# Substitutions in an Antibody Fv Against a SnoaL-like Domain

The target is the SnoaL-like domain-containing protein from *Pseudoalteromonas luteoviolacea*.

Target sequence: MKYLMLPLLFLAGCSSTSSVDENTKRLCENTLYQYTQIRDKGTTSQYLSLFTKDASFTVKRFGIELNGSKELADRFESARTKNKSVHLLTSGDVYVSAEGQLKAASNFILFMKEKNADVETKVLSGRYIDNLVISNNKCLFQTRDVIVDRIDTL

Starting antibody (heavy chain H:, light chain L:, each numbered sequentially; target residues carry no prefix): VH: QVQLVQSGAEVKKPGASVKVSCKASGYGFETSTVHWVRQAPGQGLEWMGTINVIFGSSNYAQKFQGRVSMTRDTSTSTVYMELSSLRYEDTAVYYCARTDYTPYYEGGKEGVKIGAYWGQGTLVTVSS VL: QSVLTQPASVSGSPGQSITISCTGTSSDLGGYFRPSWYQQHPGKAPKLMIYEVSNRPSGVSSRFSGSKSGNTASLTISGLQAEDEADYYCFSRVNSSTWVFGGGTKLTVL

Computed backbone of the complex, before any changes:
Amino acid sequence: MKYLMLPLLFLAGCSSTSSVDENTKRLCENTLYQYTQIRDKGTTSQYLSLFTKDASFTVKRFGIELNGSKELADRFESARTKNKSVHLLTSGDVYVSAEGQLKAASNFILFMKEKNADVETKVLSGRYIDNLVISNNKCLFQTRDVIVDRIDTL
Amino acid sequence: QVQLVQSGAEVKKPGASVKVSCKASGYGFETSTVHWVRQAPGQGLEWMGTINVIFGSSNYAQKFQGRVSMTRDTSTSTVYMELSSLRYEDTAVYYCARTDYTPYYEGGKEGVKIGAYWGQGTLVTVSS
Amino acid sequence: QSVLTQPASVSGSPGQSITISCTGTSSDLGGYFRPSWYQQHPGKAPKLMIYEVSNRPSGVSSRFSGSKSGNTASLTISGLQAEDEADYYCFSRVNSSTWVFGGGTKLTVL
């Protein structure tokens, strides 16, 4: 009785602070890593497959707000035509908010250079703040907000 | 202190081009976005387009597509707006307006103040 | 024609409160509709009064406030003063790449 009561109290406290199961966490972490590879080297179809059909993508610092597959595709294709990029995901956390929303918060470094110019490389570092959904055993971005914390050159 | 100083007034003939400069002083220019806005005599404000200073990429209002070019020179902290094939209705005061960006990290909100800083305006008169 | 509609003029007496509206004419605005408000005195460049619906920049009087309901944003000026007599413009993104000003509202303080 004494040990059963004590573990239930501690487990109840711990359970109320975390609800992301390991499979969901693994699926969403895979999507976070796939974004970096697909964004740099993937196809438009692969890129869109990371997002829900009505997803949004925002970089507020640069005035970028994209809604839906067409706008996501157009921006992806334009950026790939103009720039060489290397996205590095340096950390990430997948969790559930108090409202029950599946979310991720991650850190990135982006090395980017205009393709046909003798220019310096830009180094952007910041965070991704994501709302995620599970669909057909895959974790998809419903929203991705990009916070650019630093902008440097090499 | 951030300031935006624009080039002086210009008089142009129909069919000519004009290039208005907007020189920034103070911090934050190289990572900002600049909007160009014009105002015809007795009329309201009209958005023309925007340029991201760090990348040099631009978006233009459809009305000006094909006639407007927005560029920057980071070595002189200057943005430019060039309007070609001028018409009488292009007579206006042309303003540059710069964003100010405020990051918030912990539950706060990022802030983007479009037009936190304005140039003094450049009068462009199109007449024969 | 502007996508954003404002009344052409409003008036009020010193000490009163007034509200200036800015209404999107298209249901397609959606999440893009987060207007800024600018004050412009004759012969002067515009001044930012409110950004992102309701945020007041440092140095702007707390008599100015902004709000939004659906596709209508409002600028409210309380405790009207003679210096508030000016033109007021709302300004918002309307899609992924473009912004638009409202037609402007002339505020007269009687």
């Amino acid at each position: 009785m004494k040990y059963l009561m004590l573990p239930l109290l501690f487990l109840a406290g711990c359970s109320s602070t975390s609800s992301v199961d390991e499979n969901t966490k693994r699926l969403c972490e895979n999507t976070l890593y796939q974004y970096t590879q697909i964004r740099d080297k993937g196809t438009t179809s692969q890129y869109l497959s990371l997002f829900t059909k009505d997803a949004s993508f925002t970089v507020k610092r640069f005035g970028i707000e994209l809604n839906g597959s067409k706008e996501l595709a157009d921006r992806f294709e334009s950026a790939r035509t103009k720039n060489k990029s290397v996205h590095l995901l340096t950390s990430g956390d997948v969790y559930v908010s108090a409202e029950g929303q599946l979310k991720a918060a991650s850190n990135f470094i982006l090395f980017m250079k205009e393709k046909n110019a003798d220019v310096e490389t830009k180094v952007l570092s910041g965070r991704y703040i994501d709302n995620l959904v599970i669909s057909n055993n895959k974790c998809l971005f419903q929203t991705r907000d990009v916070i650019v914390d630093r902008i440097d050159t090499l | 202190q951030v300031q935006l100083v624009q080039s002086g007034a210009e008089v142009k003939k129909p069919g000519a081009s004009v290039k208005v400069s907007c020189k920034a002083s103070g911090y934050g220019f190289e990572t900002s976005t600049v909007h160009w806005v014009r105002q015809a005599p007795g009329q309201g404000l009209e958005w023309m387009g925007t340029i991201n200073v760090i990348f040099g990429s631009s978006n233009y209002a459809q009305k000006f597509q094909g006639r407007v070019s927005m560029t920057r020179d980071t070595s002189t902290s200057t943005v430019y707006m060039e309007l070609s094939s001028l018409r009488y209705e292009d007579t206006a005061v042309y303003y540059c307006a710069r964003t100010d960006y405020t990051p918030y990290y912990e539950g706060g909100k990022e802030g983007v103040k479009i037009g936190a800083y304005w140039g003094q305006g450049t009068l462009v008169t199109v007449s024969s | 024609q502007s996508v954003l509609t404002q009344p052409a003029s409003v008036s009020g007496s010193p000490g009163q409160s007034i509200t200036i509206s800015c209404t999107g004419t298209s249901s397609d605005l959606g999440g893009y509709f987060r207007p800024s408000w600018y004050q412009q005195h004759p012969g002067k460049a515009p001044k930012l009064m409110i950004y992102e619906v309701s945020n007041r920049p440092s140095g702007v009087s707390s008599r100015f406030s902004g709000s939004k309901s659906g596709n209508t944003a409002s600028l409210t000026i309380s405790g009207l003063q003679a210096e508030d007599e000016a033109d007021y413009y709302c300004f918002s993104r309307v899609n992924s790449s473009t912004w638009v000003f409202g037609g402007g509202t002339k505020l007269t303080v009687l």

Nobody measured binding here: the structures and the effects described all come from a structure prediction model.

## R to G at position L:93

This single substitution in CDR-L3 made a poorer predicted binder, so the starting antibody remained the parent sequence. L:R93 had formed a salt bridge with target E65 and a side-chain hydrogen bond to the backbone of G63. L:G93 kept no steady contact. Glycine has no side chain to replace either interaction, which probably explains the loss.

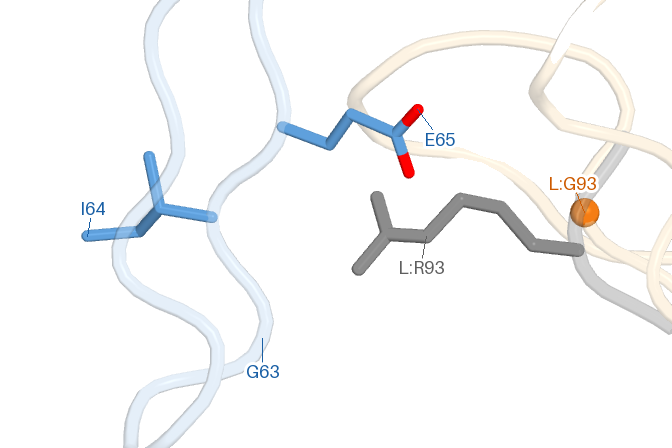
Close-up of R to G at position L:93, with the old side chain in gray, the new one in orange and target residues G63, I64 and E65 in blue. The close-ups each come from a single predicted structure, whose polar contacts are dashed; the text follows the consensus of the predictions, so the two can differ.

## N to Y at position H:52 with R to Y at position L:93

The paired variant ranked worse than the parent sequence, which was kept. In CDR-H2, H:Y52 packed against target F62 and I64, where H:N52 had made only slight contact with F62. In CDR-L3, L:Y93 still lay against E65 but, being uncharged, could not keep arginine's salt bridge. That loss may have outweighed the new packing, although the whole pose also moved and the pair cannot be separated.

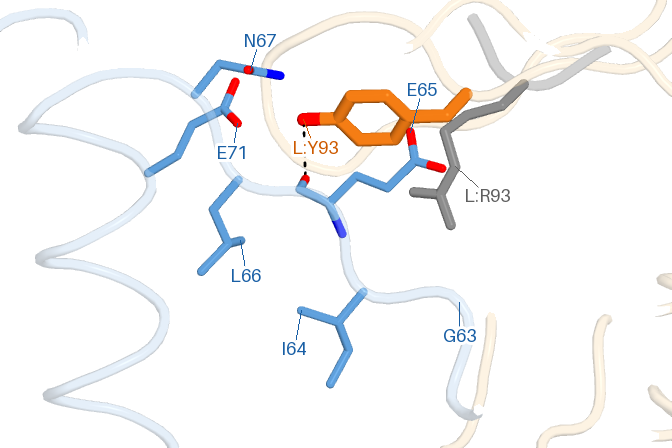
Close-up of R to Y at position L:93, with target residues G63, I64, E65, L66, N67 and E71.

## T to S at position H:31 with F to Y at position H:55

Predicted binding was improved, and this variant became the parent sequence. In CDR-H1, H:T31 had packed on target I151; H:S31 instead made a backbone hydrogen bond to R61. In CDR-H2, H:Y55 stayed against F62 and M112, as the phenylalanine had. Neighboring H:S32 and H:T33 gained contacts with R61 and F62, while L:E52 lost its salt bridge with K60. The smaller serine may have let the loop sit closer, but the gain belongs to the pair.

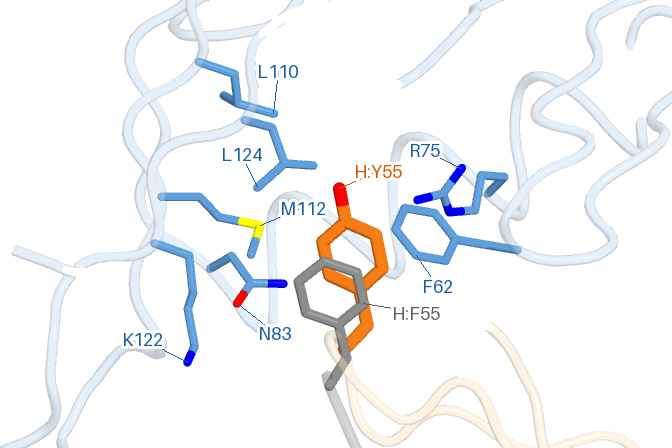
Close-up of F to Y at position H:55, with target residues F62, R75, N83, L110, M112, K122 and L124.

## N to E at position H:52

On its own, this CDR-H2 substitution ranked better and was carried forward. H:N52 had packed on target F62; H:E52 formed a salt bridge with R75. H:E30 also gained a salt bridge with K122, though H:I54 no longer packed on I151. An acidic side chain facing a basic one is the likeliest reason for the improvement.

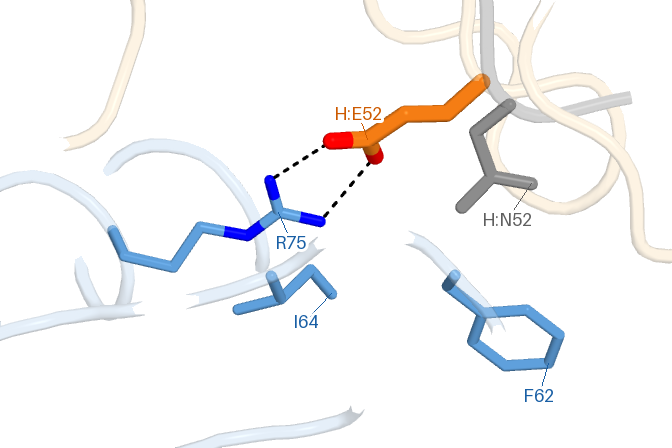
Close-up of N to E at position H:52, with target residues F62, I64 and R75.

## S to T at position H:31 with G to R at position L:31

Together these substitutions reduced predicted binding, and the parent sequence stood. In CDR-H1, H:S31 had touched target R61 and F62; H:T31 kept F62 but exchanged R61 for I151. In CDR-L1, L:G31 had hardly met E65, whereas L:R31 hydrogen-bonded to S56 and N67. The light chain gained contacts, so the bulkier threonine is the more natural suspect, though this variant alone cannot show it.

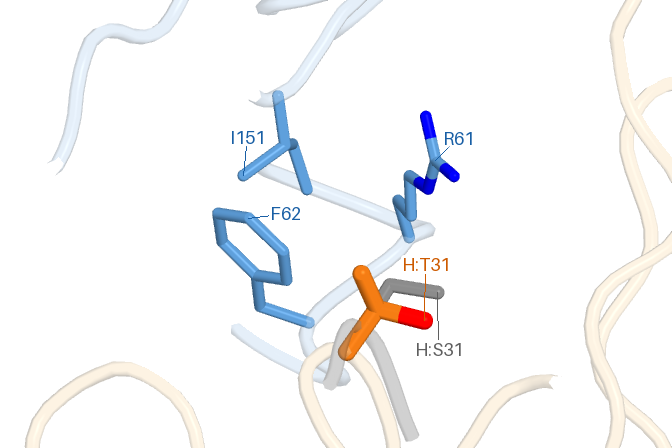
Close-up of S to T at position H:31, with target residues R61, F62 and I151.

## S to N at position H:31 with R to Y at position L:93

Predicted binding was essentially unchanged, and the parent sequence was retained. H:N31 left target R61 and F62 for I151. L:Y93 gave up arginine's salt bridge with E65 but packed on E65, L66 and N67, and its side chain hydrogen-bonded to E71 and the backbone of N67. The antibody also settled into a shifted pose. Tyrosine's polar, aromatic side chain may have made up for the lost charge in this setting.

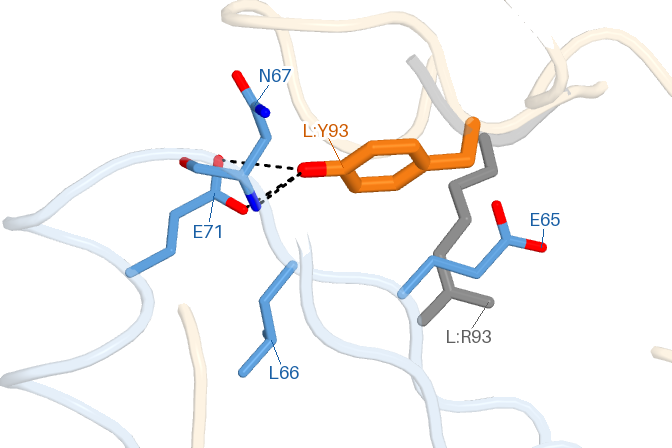
Close-up of R to Y at position L:93, with the old binder laid onto the new pose and target residues E65, L66, N67 and E71.

## Y to F at position H:55 with Y to F at position H:101

This variant ranked level with the parent sequence and did not replace it. In CDR-H2, H:F55 held target F62 and M112 but dropped I64, and its backbone hydrogen-bonded to N83. In CDR-H3, H:F101 still packed on R61 and added K60. Each substitution removes a hydroxyl and keeps the aromatic ring, which suggests that the rings matter more than the hydroxyls here.

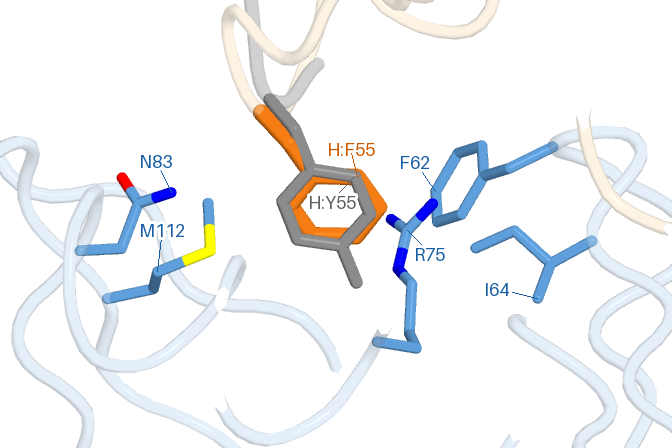
Close-up of Y to F at position H:55, with target residues F62, I64, R75, N83 and M112.

## E to A at position H:30 with G to S at position H:111

No real change in predicted binding followed, so the parent sequence carried on. In CDR-H1, H:E30 had formed a salt bridge with target K122, and H:A30 reached nothing steadily. In CDR-H3, position H:111 only brushed K60 before and after. The salt bridge seems to have contributed little, unless the serine hid its loss.

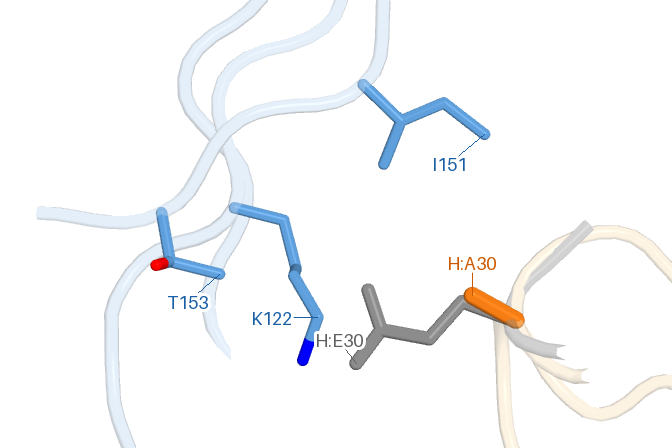
Close-up of E to A at position H:30, with target residues K122, I151 and T153.

## G to R at position L:31

Tested alone, this CDR-L1 substitution left the predicted ranking about where it was, and the parent sequence was kept. L:R31 packed on target N67 and hydrogen-bonded to it, contacts that glycine could not make, while H:E110 lost its backbone hydrogen bond to K60. The gain and the loss may have balanced. Since this arginine was neutral alone, the earlier decline beside H:T31 points more firmly to the threonine.

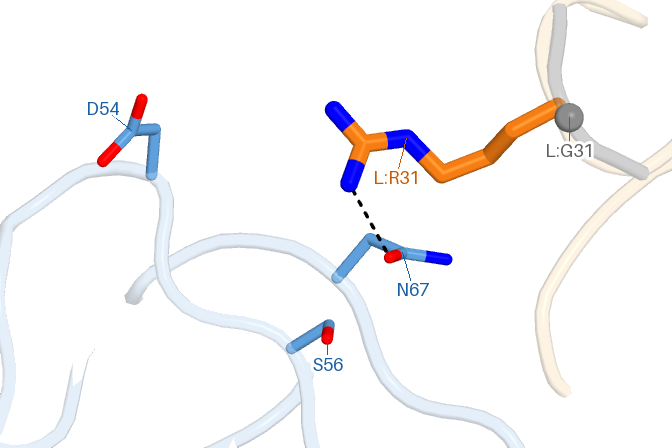
Close-up of G to R at position L:31, with target residues D54, S56 and N67.

## Y to F at position H:55 with G to L at position H:115

The modelled interface improved, and this variant became the new parent sequence. H:F55 packed on target F62 and M112, without tyrosine's contact with I64. In CDR-H3, position H:115 had no steady target contact as either glycine or leucine. L:Y32 gained a side-chain hydrogen bond to the backbone of E65, while L:E52 lost its salt bridge with K60. These contacts do not clearly explain the gain; leucine might act indirectly, within the antibody, but it was never tested alone.

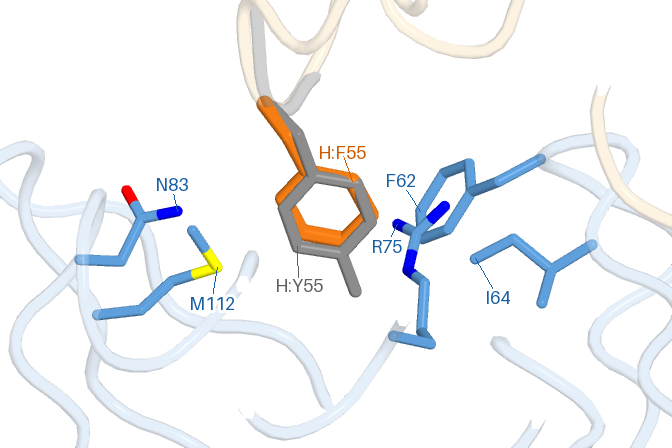
Close-up of Y to F at position H:55, with target residues F62, I64, R75, N83 and M112.

## Y to F at position H:101 with Y to R at position H:104

Predicted binding held steady, and the parent sequence stayed in place. H:F101 packed on target K60 and R61 just as tyrosine had, consistent with the ring being the useful part. Also in CDR-H3, H:Y104 had no steady contact, and H:R104 came near R127, a like charge that offers no obvious benefit.

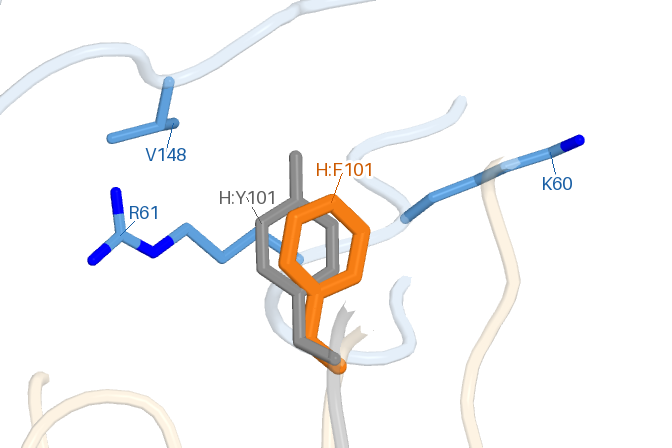
Close-up of Y to F at position H:101, with target residues K60, R61 and V148.

## F to Y at position H:55 with Y to R at position H:104

This variant ranked about the same as the parent sequence, which was again retained. H:Y55 kept target F62 and M112 and regained I64; H:R104 this time packed on I147. The extra contacts brought no predicted advantage. Phenylalanine and tyrosine offer similar aromatic surfaces, so their near equivalence at H:55 is unsurprising.

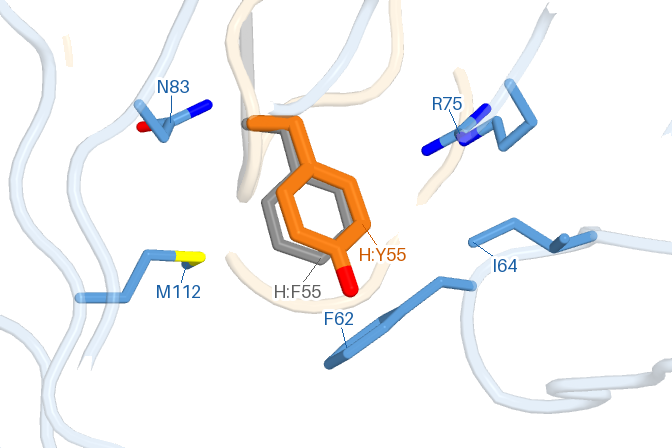
Close-up of F to Y at position H:55, with target residues F62, I64, R75, N83 and M112.

## F to W at position H:55 with Y to V at position H:101

The variant ranked far lower, and the parent sequence was unchanged. H:W55 kept target F62 and M112 and added L124, but H:V101 scarcely reached R61 and lost K60. The salt bridge between L:R93 and E65 also disappeared. Valine's small, non-aromatic side chain is a plausible cause, though the larger tryptophan may have contributed.

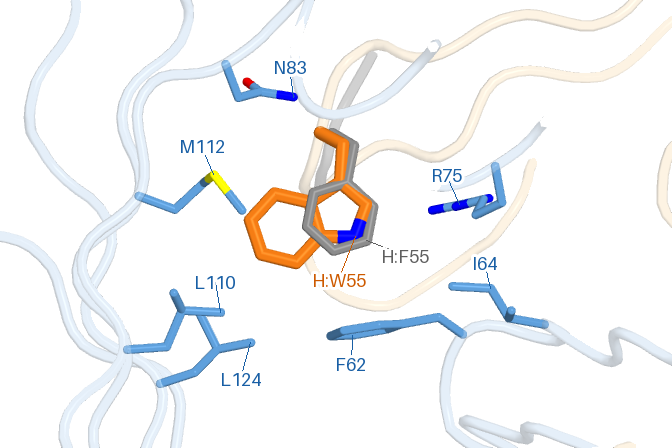
Close-up of F to W at position H:55, with target residues F62, I64, R75, N83, L110, M112 and L124.

## E to W at position H:52 with R to K at position L:34

The modelled interface deteriorated greatly, so the parent sequence was kept. H:W52 contacted target F62 but gave up glutamate's salt bridge with R75. In CDR-L1, L:R34 had paired with E65, and L:K34, despite its positive charge, made no steady contact. H:S31 also lost R61 and F62. Losing two salt bridges at once fits the large drop, without showing how much each one cost.

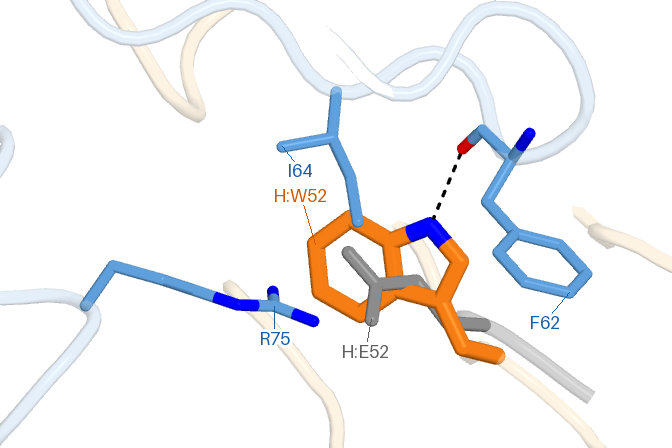
Close-up of E to W at position H:52, with target residues F62, I64 and R75.

## E to W at position H:52 with Y to F at position H:105

This pair was a poorer predicted binder, and the parent sequence remained. H:W52 again lost the salt bridge with target R75, keeping only a side-chain hydrogen bond to the backbone of F62, and H:S31 again lost R61 and F62. In CDR-H3, H:Y105 had barely met R127 and D149, and H:F105 met nothing steadily. The missing charge at H:52 is the likelier reason.

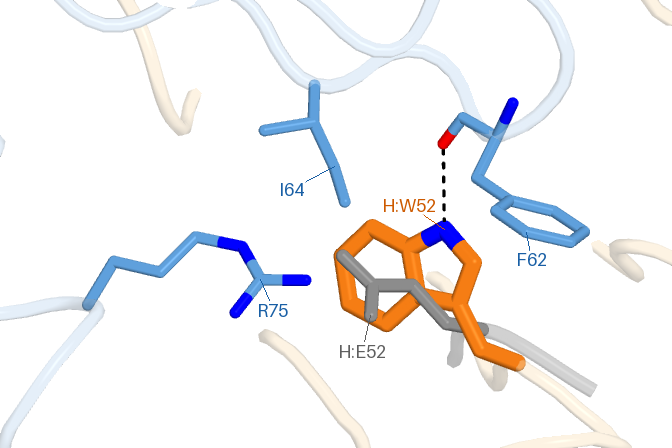
Close-up of E to W at position H:52, with target residues F62, I64 and R75.

## S to G at position H:31 with S to N at position L:96

Predicted binding was unchanged to any meaningful degree, and the parent sequence was not replaced. H:G31 only grazed target R61 and F62, losing serine's hydrogen bond to R61. In CDR-L3, L:N96 still packed on E71 but lost L66 and the backbone hydrogen bond to E71. New packing by H:E30 and H:I54 on K122, I151 and L124 may have compensated.

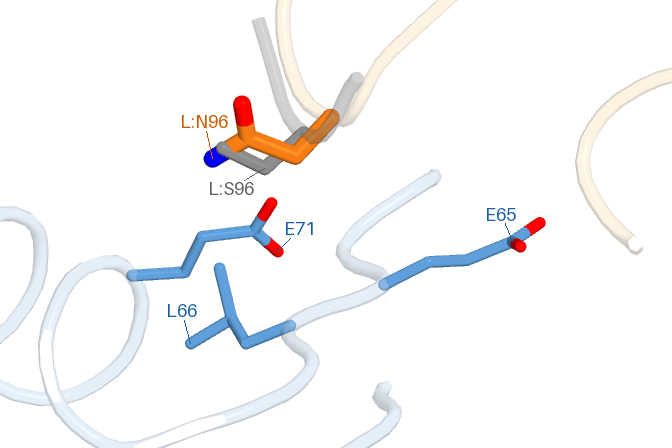
Close-up of S to N at position L:96, with target residues E65, L66 and E71.

## The final design

The overall best was the variant that introduced H:F55 together with H:L115. It differs from the starting antibody by H:S31, H:E52 and H:L115, and is predicted to bind far better.

Final design: VH: QVQLVQSGAEVKKPGASVKVSCKASGYGFESSTVHWVRQAPGQGLEWMGTIEVIFGSSNYAQKFQGRVSMTRDTSTSTVYMELSSLRYEDTAVYYCARTDYTPYYEGGKEGVKILAYWGQGTLVTVSS VL: QSVLTQPASVSGSPGQSITISCTGTSSDLGGYFRPSWYQQHPGKAPKLMIYEVSNRPSGVSSRFSGSKSGNTASLTISGLQAEDEADYYCFSRVNSSTWVFGGGTKLTVL

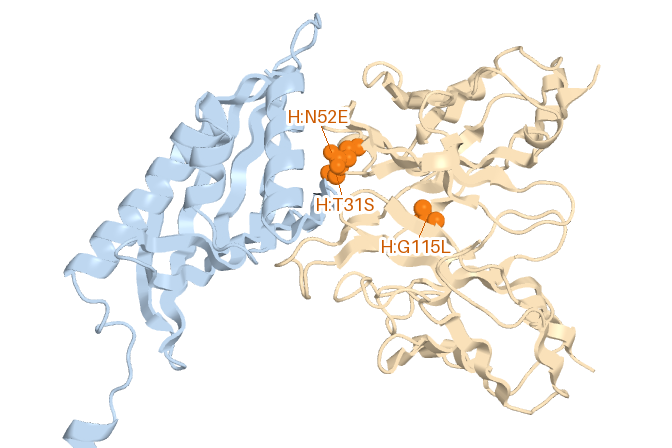
The whole final complex, with the target in pale blue, the binder in pale orange and the side chains that differ from the start as orange spheres.

## What this target wants from a binder

The predictions favor matching charges across a mixed surface. The clearest case is H:52, where glutamate facing target R75 helped on its own and both tryptophan variants ranked worse. On the light chain, L:R93 and L:R34 face E65. Glycine at L:93 was harmful alone; tyrosine there was tolerated in one pairing but not another. Lysine at L:34 appeared only in a variant that also lost H:E52, so its own cost is unknown.

Between the charges, H:55 wants an aromatic ring against F62 and M112, with phenylalanine and tyrosine nearly interchangeable. H:101 likewise accepts either ring over K60 and R61. Tryptophan at H:55 and valine at H:101 failed together, so both deserve caution.

At H:31, serine is a sound choice and threonine looks unfavorable; asparagine and glycine were neutral in their pairings. Leucine at H:115 came with an improvement but touches nothing on the target, so its role remains open.

Above all, the predictions advise against trading a well-placed charge for bulk, and against counting contacts as gains in themselves: several variants added them and ranked no better.